Biochemist: The target is ORF51 from Nitrosopumilaceae spindle-shaped virus, with this sequence: MNLQEIENCIIAVKPTMKEEFQAHFLRAICESENFEDSKPNIQKRMMELYPTKIGYNWASCPVWKAVLNKQCPSKEKLFSFDKKTKVYKMNNDEPITEAQREKLIGLVRDLLK

The starting antibody Fv, numbered sequentially along its heavy chain (HC) and light chain (LC), is: VH: EVQLVQSGAEVKKPGASVKVSCKASGYTITDYNMYWVRQAPGQGLEWIGEIHLRYDKINFNEKFKSRATLTVDTSTSTAYLELSSLRSEDTAVYYCARGTGGSYWGQGTLVTVSS VL: DIQMTQSPSSLSASVGDRVTITCKASQNIDDDLAWFQQKPGKAPKGLIRSADSLKSGVPSRFSGSGSGTDFTLTISSLQPEDFATYYCQQSDSDEDTFGQGTKVEIK

Modelled complex:
Amino acid sequence: MNLQEIENCIIAVKPTMKEEFQAHFLRAICESENFEDSKPNIQKRMMELYPTKIGYNWASCPVWKAVLNKQCPSKEKLFSFDKKTKVYKMNNDEPITEAQREKLIGLVRDLLK
Amino acid sequence: EVQLVQSGAEVKKPGASVKVSCKASGYTITDYNMYWVRQAPGQGLEWIGEIHLRYDKINFNEKFKSRATLTVDTSTSTAYLELSSLRSEDTAVYYCARGTGGSYWGQGTLVTVSS
Amino acid sequence: DIQMTQSPSSLSASVGDRVTITCKASQNIDDDLAWFQQKPGKAPKGLIRSADSLKSGVPSRFSGSGSGTDFTLTISSLQPEDFATYYCQQSDSDEDTFGQGTKVEIK
């Protein structure tokens, strides 16, 4: 996916009632090195970012990935999971600069307002 | 712009070794796995193996496991395939390719093995 | 290792035809299947990943479907530039494998 497609996918996310977890998951990935991380690290980062939030179902990373991919207007999937490395990765075609990262994080924060 | 640029064509005798280079630019080479694939003349694609330095993973097609070596020099952003004990059936175009996050391929390196 | 069998090995079709290529895995690979296009003298080009995820810049006439063991690449209206050889690749196991390829020729 190019950057514009990624931005459009983030804007299209529609958290359901009590479903801000998709936005928390998405922010944890956007803050990770190379826009990828393992389930334990994603879990740790989400708890660091949202320390008062409880009730995360940590078996739900595949569900959050699937929901985010389904909401994305692109024919490309926003996320993949690599069975060899156990890593969830955003499918960016080109490296994302730090300025672009900050813009994506801003879009994710707007989902929670 | 992401690019993979491979070393030039090689002619080898049976029993020799070859080392094909693949220089990556436009991204950090350790962030993605690197595949190696070959194609004999008039034949299909054959997967050789992969290396992913971030996760310390190297996997091989069993056919090549005893003869192939995959390395990466992070200081030059260059991946290498070394294939030893060459035979005439190793004559092929050898490709490097980046995995996840787009499909980028090198231009190919022709290796010819003949007596 | 996981063996990938493509059908047909070759086909001839006219511009505008609907073309369907199948790929069968020897065991369940979930959706860990990619499709590639290769023109003579060129490196392969990725078309589809994760069975049905179309790569950016690939024309919308290309689509993928399937999961488990049976997968399909469809070209809804064949164009002159689609004359190529197509390969499937599984990445479910530590050892990836390609199908044998399907050559698409224009009548």

Structural biologist: Structures and outcomes here are computed rather than measured, with each replacement's effect inferred from the predicted interface.

Biochemist: What happens with HC D31H, in CDR-H1?

Structural biologist: Computed binding goes down. HC Asp31 rests against target Asn34 and hydrogen-bonds to it through the backbone. With the larger, mostly neutral histidine, the antibody cannot be placed reliably on the target, so I cannot say which interaction suffers. The starting design remains the incumbent.

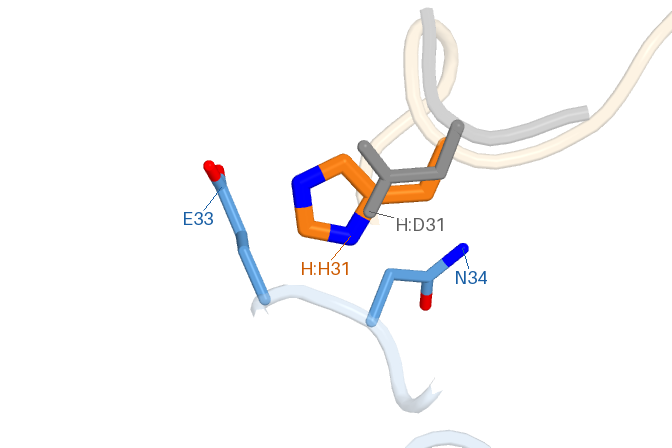
HC D31H near target Glu33 and Asn34, with the old side chain gray, the new one orange and target residues blue. Throughout, dashed lines are the polar contacts of just the one model drawn; the text counts only contacts that most of the models share.

Biochemist: And HC D31H/K57F, which adds a replacement in CDR-H2?

Structural biologist: It also sends computed binding down. HC Lys57 only grazes target Lys84, and exchanging it for phenylalanine removes a positive charge near another. That does not rescue the histidine candidate, whose placement is again uncertain.

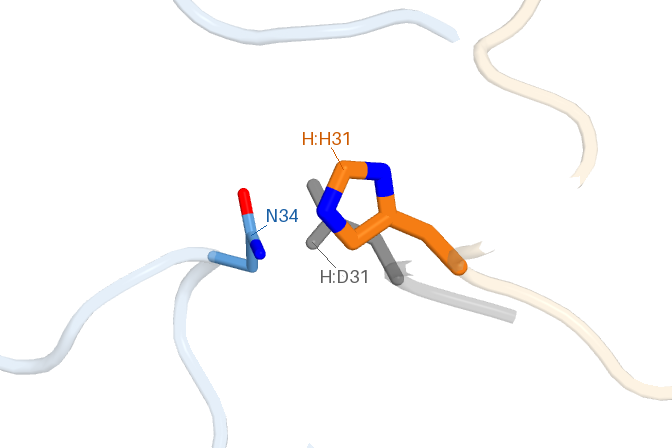
The HC D31H replacement beside target Asn34.

Biochemist: How does LC D32S/S93D fare, in CDR-L1 and CDR-L3?

Structural biologist: Computed binding drops. In the incumbent, LC Asp32 lies against target Lys83 and forms a salt bridge with it, while LC Ser93 makes a backbone hydrogen bond to target Lys84. Serine cannot supply that salt bridge, but with both positions changed and no dependable structure, this candidate cannot divide the blame.

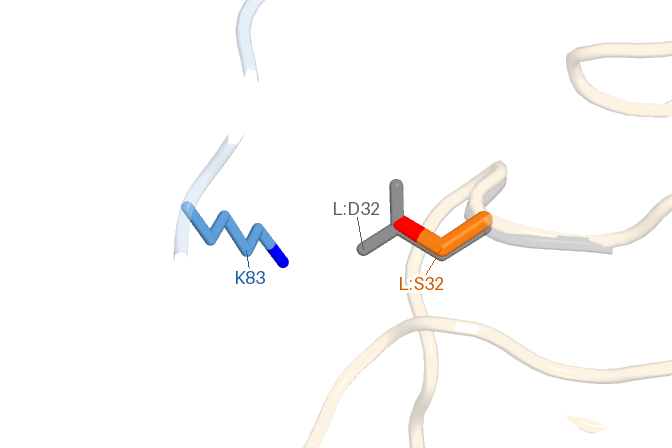
LC D32S beside target Lys83, with the candidate laid onto the earlier design's pose.

Biochemist: What about LC K55V, in CDR-L2?

Structural biologist: Computed binding holds about level. LC Lys55 has only a glancing contact with target Glu76, and so does valine. The charge seems to contribute little in this design, and the incumbent stays.

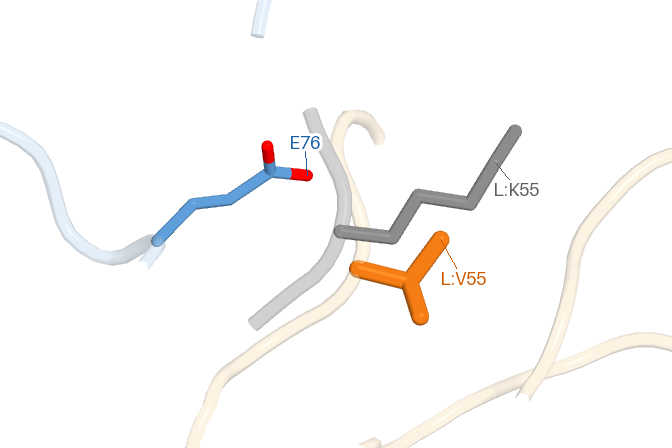
LC K55V next to target Glu76.

Biochemist: What does LC S93D do alone?

Structural biologist: It takes computed binding down. An acid near target Lys84 sounds attractive, but LC Ser93 bonds to that lysine through its backbone, and HC Glu50 and LC Asp96 already provide salt bridges. Another carboxylate might crowd those acids, though the new complex is too uncertain to confirm that.

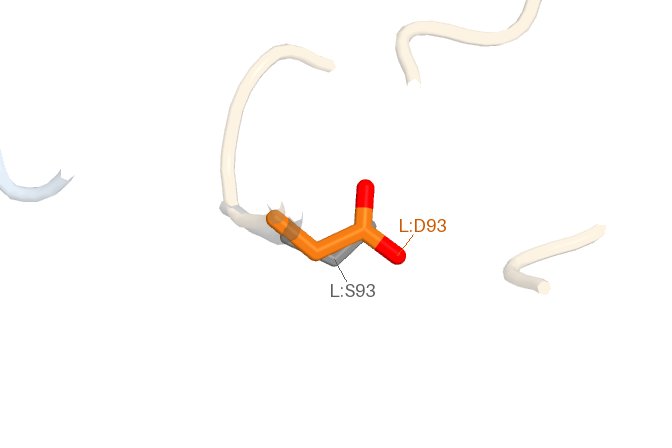
LC S93D, with no target residue close enough to be drawn.

Biochemist: Suppose the replacement is HC D31A.

Structural biologist: Down goes computed binding. Alanine removes the carboxylate from the residue lying against target Asn34, and no trustworthy arrangement emerges. Since a small side chain and a larger one both do worse in the starting design, bulk alone is an unlikely explanation.

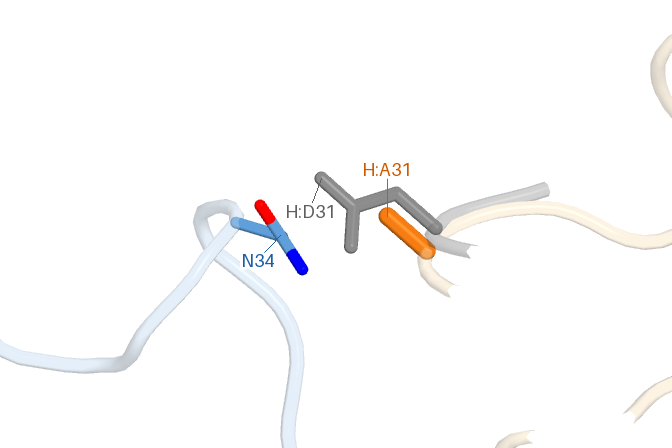
HC D31A alongside target Asn34.

Biochemist: What comes of LC S53G, in CDR-L2?

Structural biologist: Computed binding goes up, making this the incumbent. LC Ser53 sat against target Lys77 and hydrogen-bonded to its backbone, whereas glycine only skims target Lys75, Glu76 and Lys77. LC Asp31 also loses its salt bridge to target Lys77. In exchange, LC Leu54 gains a backbone-to-backbone hydrogen bond with target Glu76, and LC Asp92 settles against target Lys83. My inference is that glycine's small size and flexibility let the two main chains pair more closely.

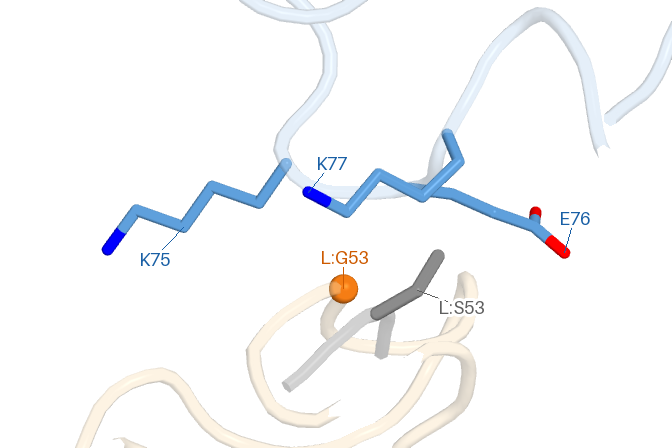
LC S53G with target Lys75, Glu76 and Lys77.

Biochemist: With that glycine carried forward, how does HC D31Y do?

Structural biologist: There is little change in computed binding. Tyrosine gives up the backbone hydrogen bond to target Asn34, but bonds to target Glu33 and lies against both. Elsewhere, LC Asp92 loses its close fit against target Lys83. The exchanges appear to cancel, and HC Asp31 stays.

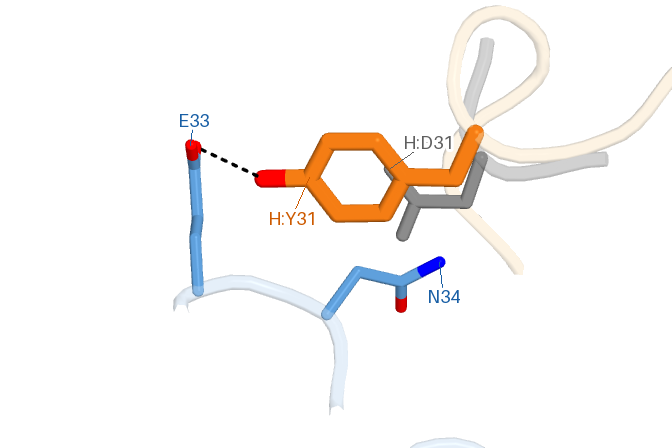
HC D31Y beside target Glu33 and Asn34.

Biochemist: What about HC G26W/S103K, in CDR-H1 and CDR-H3?

Structural biologist: The pair moves computed binding up, and both enter the incumbent. HC Ser103 had no consistent partner, while lysine reaches target Asp93, lying against it in a salt bridge. HC Trp26, like the glycine before it, merely brushes target Glu94 and Pro95. HC Val2 gains a backbone hydrogen bond to target Glu94 and LC Lys55 closes against target Glu76, although LC Arg49 loses its packing with target Asn91. The new charge pair is the likelier cause, but the replacements arrive together.

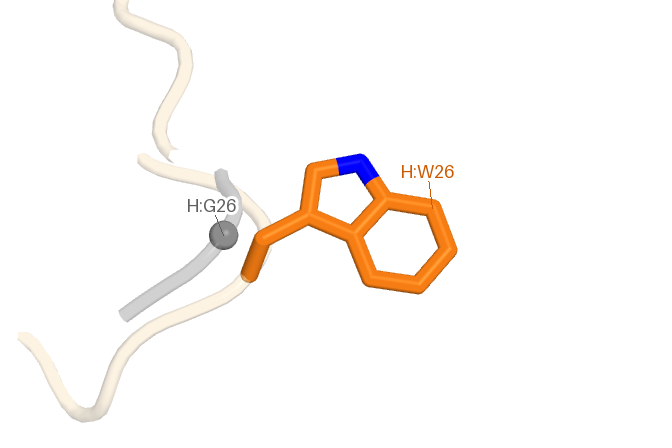
HC G26W, with no target residue near enough to appear.

Biochemist: How does HC D31H behave in this incumbent?

Structural biologist: Computed binding is about the same, so it is not adopted. Histidine keeps aspartate's backbone hydrogen bond and packing with target Asn34, and adds a side-chain hydrogen bond to it. This replacement hurt the starting design, so contacts gained since then may have made the position more forgiving.

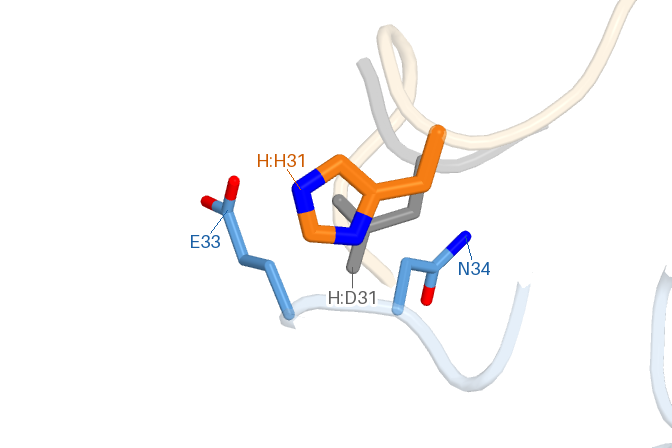
HC D31H with target Glu33 and Asn34.

Biochemist: And HC W26G/K57I, which restores the glycine while changing CDR-H2?

Structural biologist: That leaves computed binding essentially unchanged, and the incumbent keeps HC Trp26 and Lys57. Glycine remains at the fringe of target Glu94 and Pro95. Isoleucine fits against target Lys84 and Thr85, which lysine hardly reached. The tryptophan looks dispensable, pointing to HC Lys103 for the earlier gain, unless isoleucine is masking a loss.

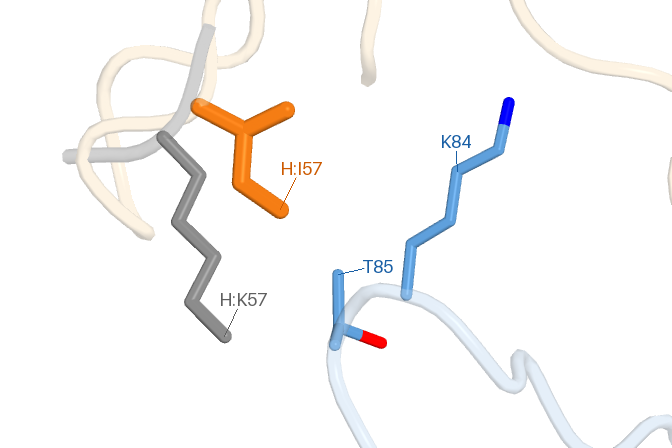
HC K57I next to target Lys84 and Thr85.

Biochemist: What happens with HC Y27G/LC L54P, in CDR-H1 and CDR-L2?

Structural biologist: Computed binding goes down sharply. HC Tyr27 normally leans on target Pro95, and LC Leu54 lies against target Lys75 while pairing with the backbone of target Lys75 and Glu76. Glycine removes the aromatic surface, and proline lacks the amide hydrogen that backbone pairing can use. Either could be damaging, but the candidate has no reliable placement and neither replacement is seen alone.

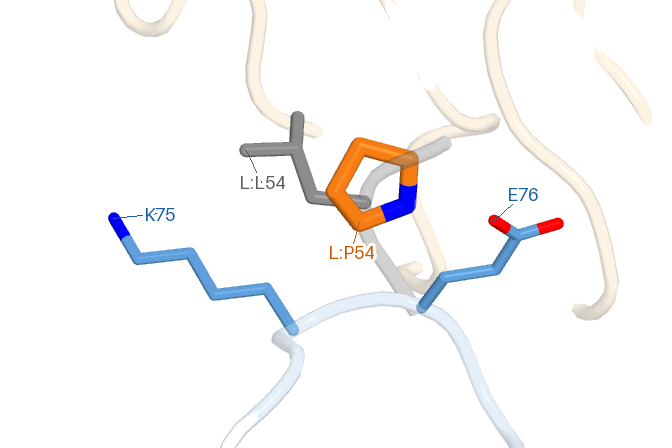
LC L54P beside target Lys75 and Glu76.

Biochemist: What does HC R98E do, in CDR-H3?

Structural biologist: It drives computed binding far down. HC Arg98 donates a hydrogen bond to the backbone of target Asp93, whereas glutamate finds no lasting contact. HC Tyr104 picks up a bond to that backbone, but HC Val2 loses its bond to target Glu94, and HC Tyr32 loses both its packing with target Lys89 and its bond to the backbone of target Asn92. Reversing the charge beside this acidic loop probably unsettles the whole neighbourhood.

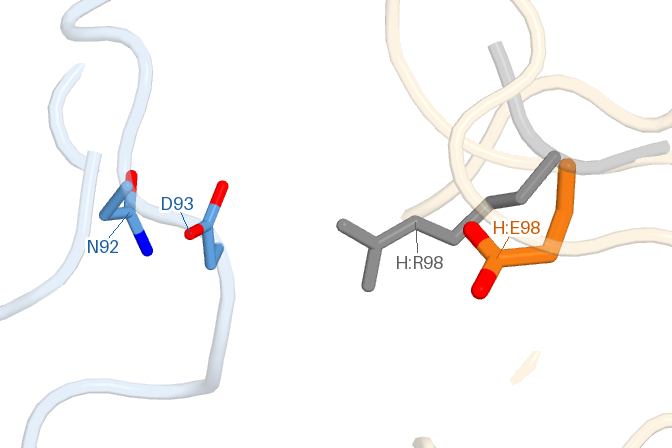
HC R98E with target Asn92 and Asp93.

Biochemist: And HC T100N, in the same loop?

Structural biologist: Computed binding rises, and this candidate becomes the incumbent. Threonine had no persistent contact, while asparagine lightly meets target Ser80, Lys89, Asn91 and Asn92. LC Arg49 also regains its packing with target Asn91. The longer amide side chain may suit this polar patch, though such light contacts do not fully explain the gain.

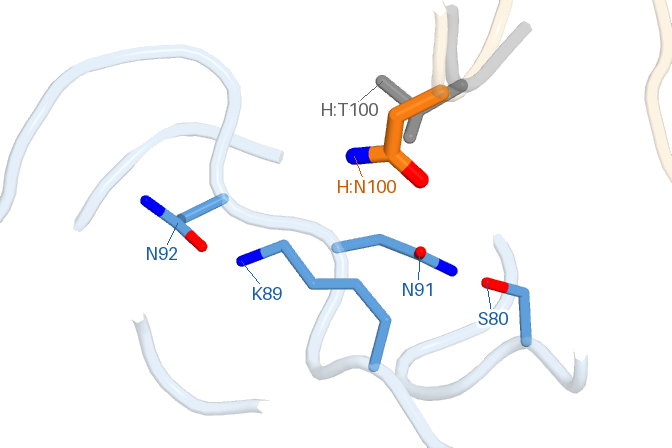
HC T100N among target Ser80, Lys89, Asn91 and Asn92.

Biochemist: How about HC E50Y/LC L54W, putting aromatics in CDR-H2 and CDR-L2?

Structural biologist: There is a large fall in computed binding. HC Tyr50 still touches target Lys84 but lacks glutamate's salt bridge. LC Trp54 preserves leucine's backbone pairing and its contact with target Lys75. HC Lys103 gains a salt bridge to target Glu76, and LC Ser50 a backbone hydrogen bond to target Lys77. However, HC Val2 and Asp31 lose their backbone bonds to target Glu94 and Asn34, and HC Arg54 no longer rests on target Glu33. I suspect the missing salt bridge, but tryptophan's bulk could also contribute.

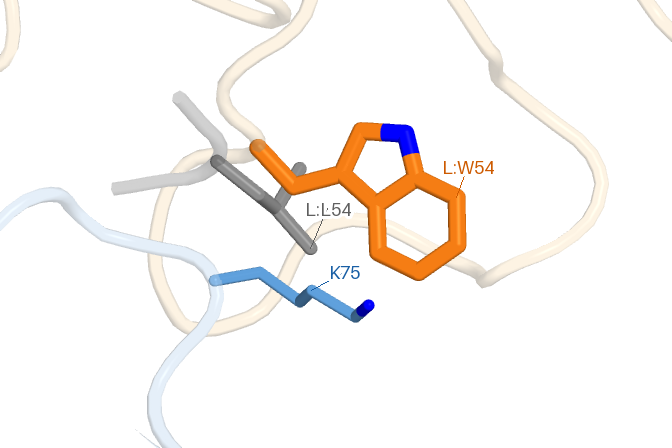
LC L54W alongside target Lys75.

Biochemist: What does HC D31H give now that HC Asn100 is present?

Structural biologist: Computed binding stays roughly where it is. Histidine again keeps the contacts with target Asn34 and adds a hydrogen bond, while HC Arg54 loses its packing with target Glu33. The added bond brings no net advantage, so the incumbent stands.

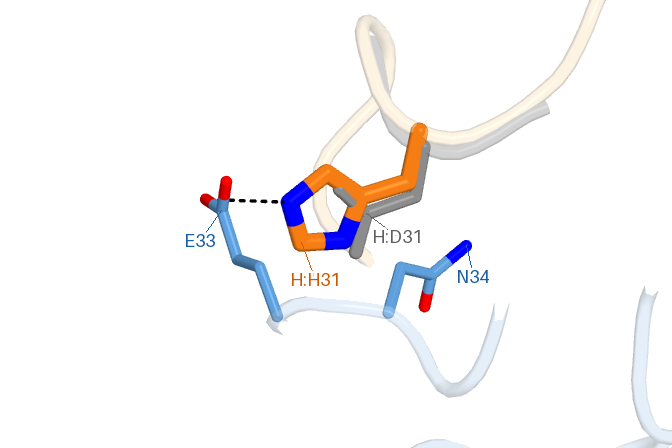
HC D31H close to target Glu33 and Asn34.

Biochemist: And LC S50Y, in CDR-L2?

Structural biologist: With that replacement, computed binding goes down. Serine lies against target Lys77, and tyrosine keeps that contact while extending to target Ser80. Meanwhile, neighbouring LC Arg49 loses its packing with target Asn91. The ring may crowd a region that already fits, and it is not kept.

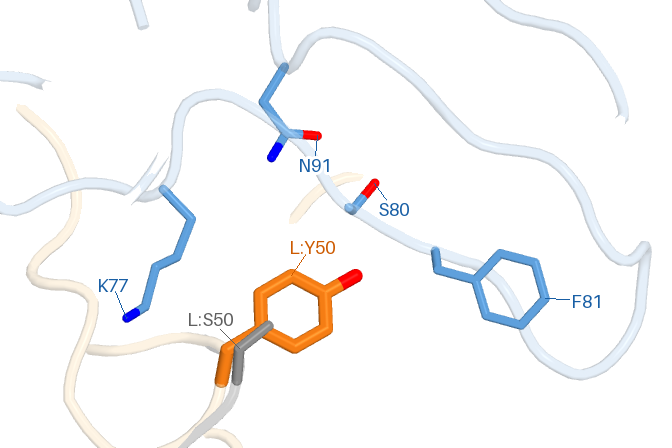
LC S50Y with target Lys77, Ser80, Phe81 and Asn91.

Biochemist: Which design comes out best overall?

Structural biologist: The one carrying HC G26W/S103K/T100N and LC S53G, whose computed binding is far above the start and whose interface is confidently predicted. Its sequence is: VH: EVQLVQSGAEVKKPGASVKVSCKASWYTITDYNMYWVRQAPGQGLEWIGEIHLRYDKINFNEKFKSRATLTVDTSTSTAYLELSSLRSEDTAVYYCARGNGGKYWGQGTLVTVSS VL: DIQMTQSPSSLSASVGDRVTITCKASQNIDDDLAWFQQKPGKAPKGLIRSADGLKSGVPSRFSGSGSGTDFTLTISSLQPEDFATYYCQQSDSDEDTFGQGTKVEIK

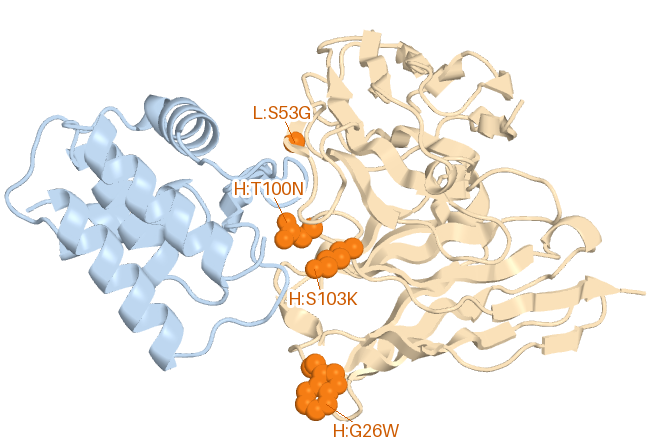
The whole final complex, with the target pale blue, the binder pale orange and side chains that differ from the start as orange spheres.

Biochemist: So what does this target want from a binder?

Structural biologist: The predictions favor matching its charges patch by patch. Its loop lysines call for acids: LC Asp30, Asp32 and Asp92 at target Lys83, HC Glu50 and LC Asp96 at target Lys84, and LC Asp52 at target Lys77. Its acidic stretches call for bases and hydrogen-bond donors: HC Arg98, Lys103 and Tyr104 around target Asp93 and Glu94, and HC Arg54 and Tyr55 around target Glu33 and Glu36.

They also favor a close fit. Glycine suits LC position 53, next to where LC Leu54 pairs with the target backbone, and asparagine suits HC position 100, near target Asn91. HC Tyr27 and Tyr32 offer aromatic surfaces to target Pro95 and Lys89. HC position 31 accepts histidine or tyrosine in the improved designs, but gains nothing over aspartate.

The predictions argue against an acid at HC position 98 or LC position 93, and against tyrosine at LC position 50. On the less direct evidence of paired replacements, they also discourage removing HC Tyr27 or HC Glu50, or putting proline or tryptophan at LC position 54. A new contact is expected to help only if it outweighs whatever it disturbs elsewhere.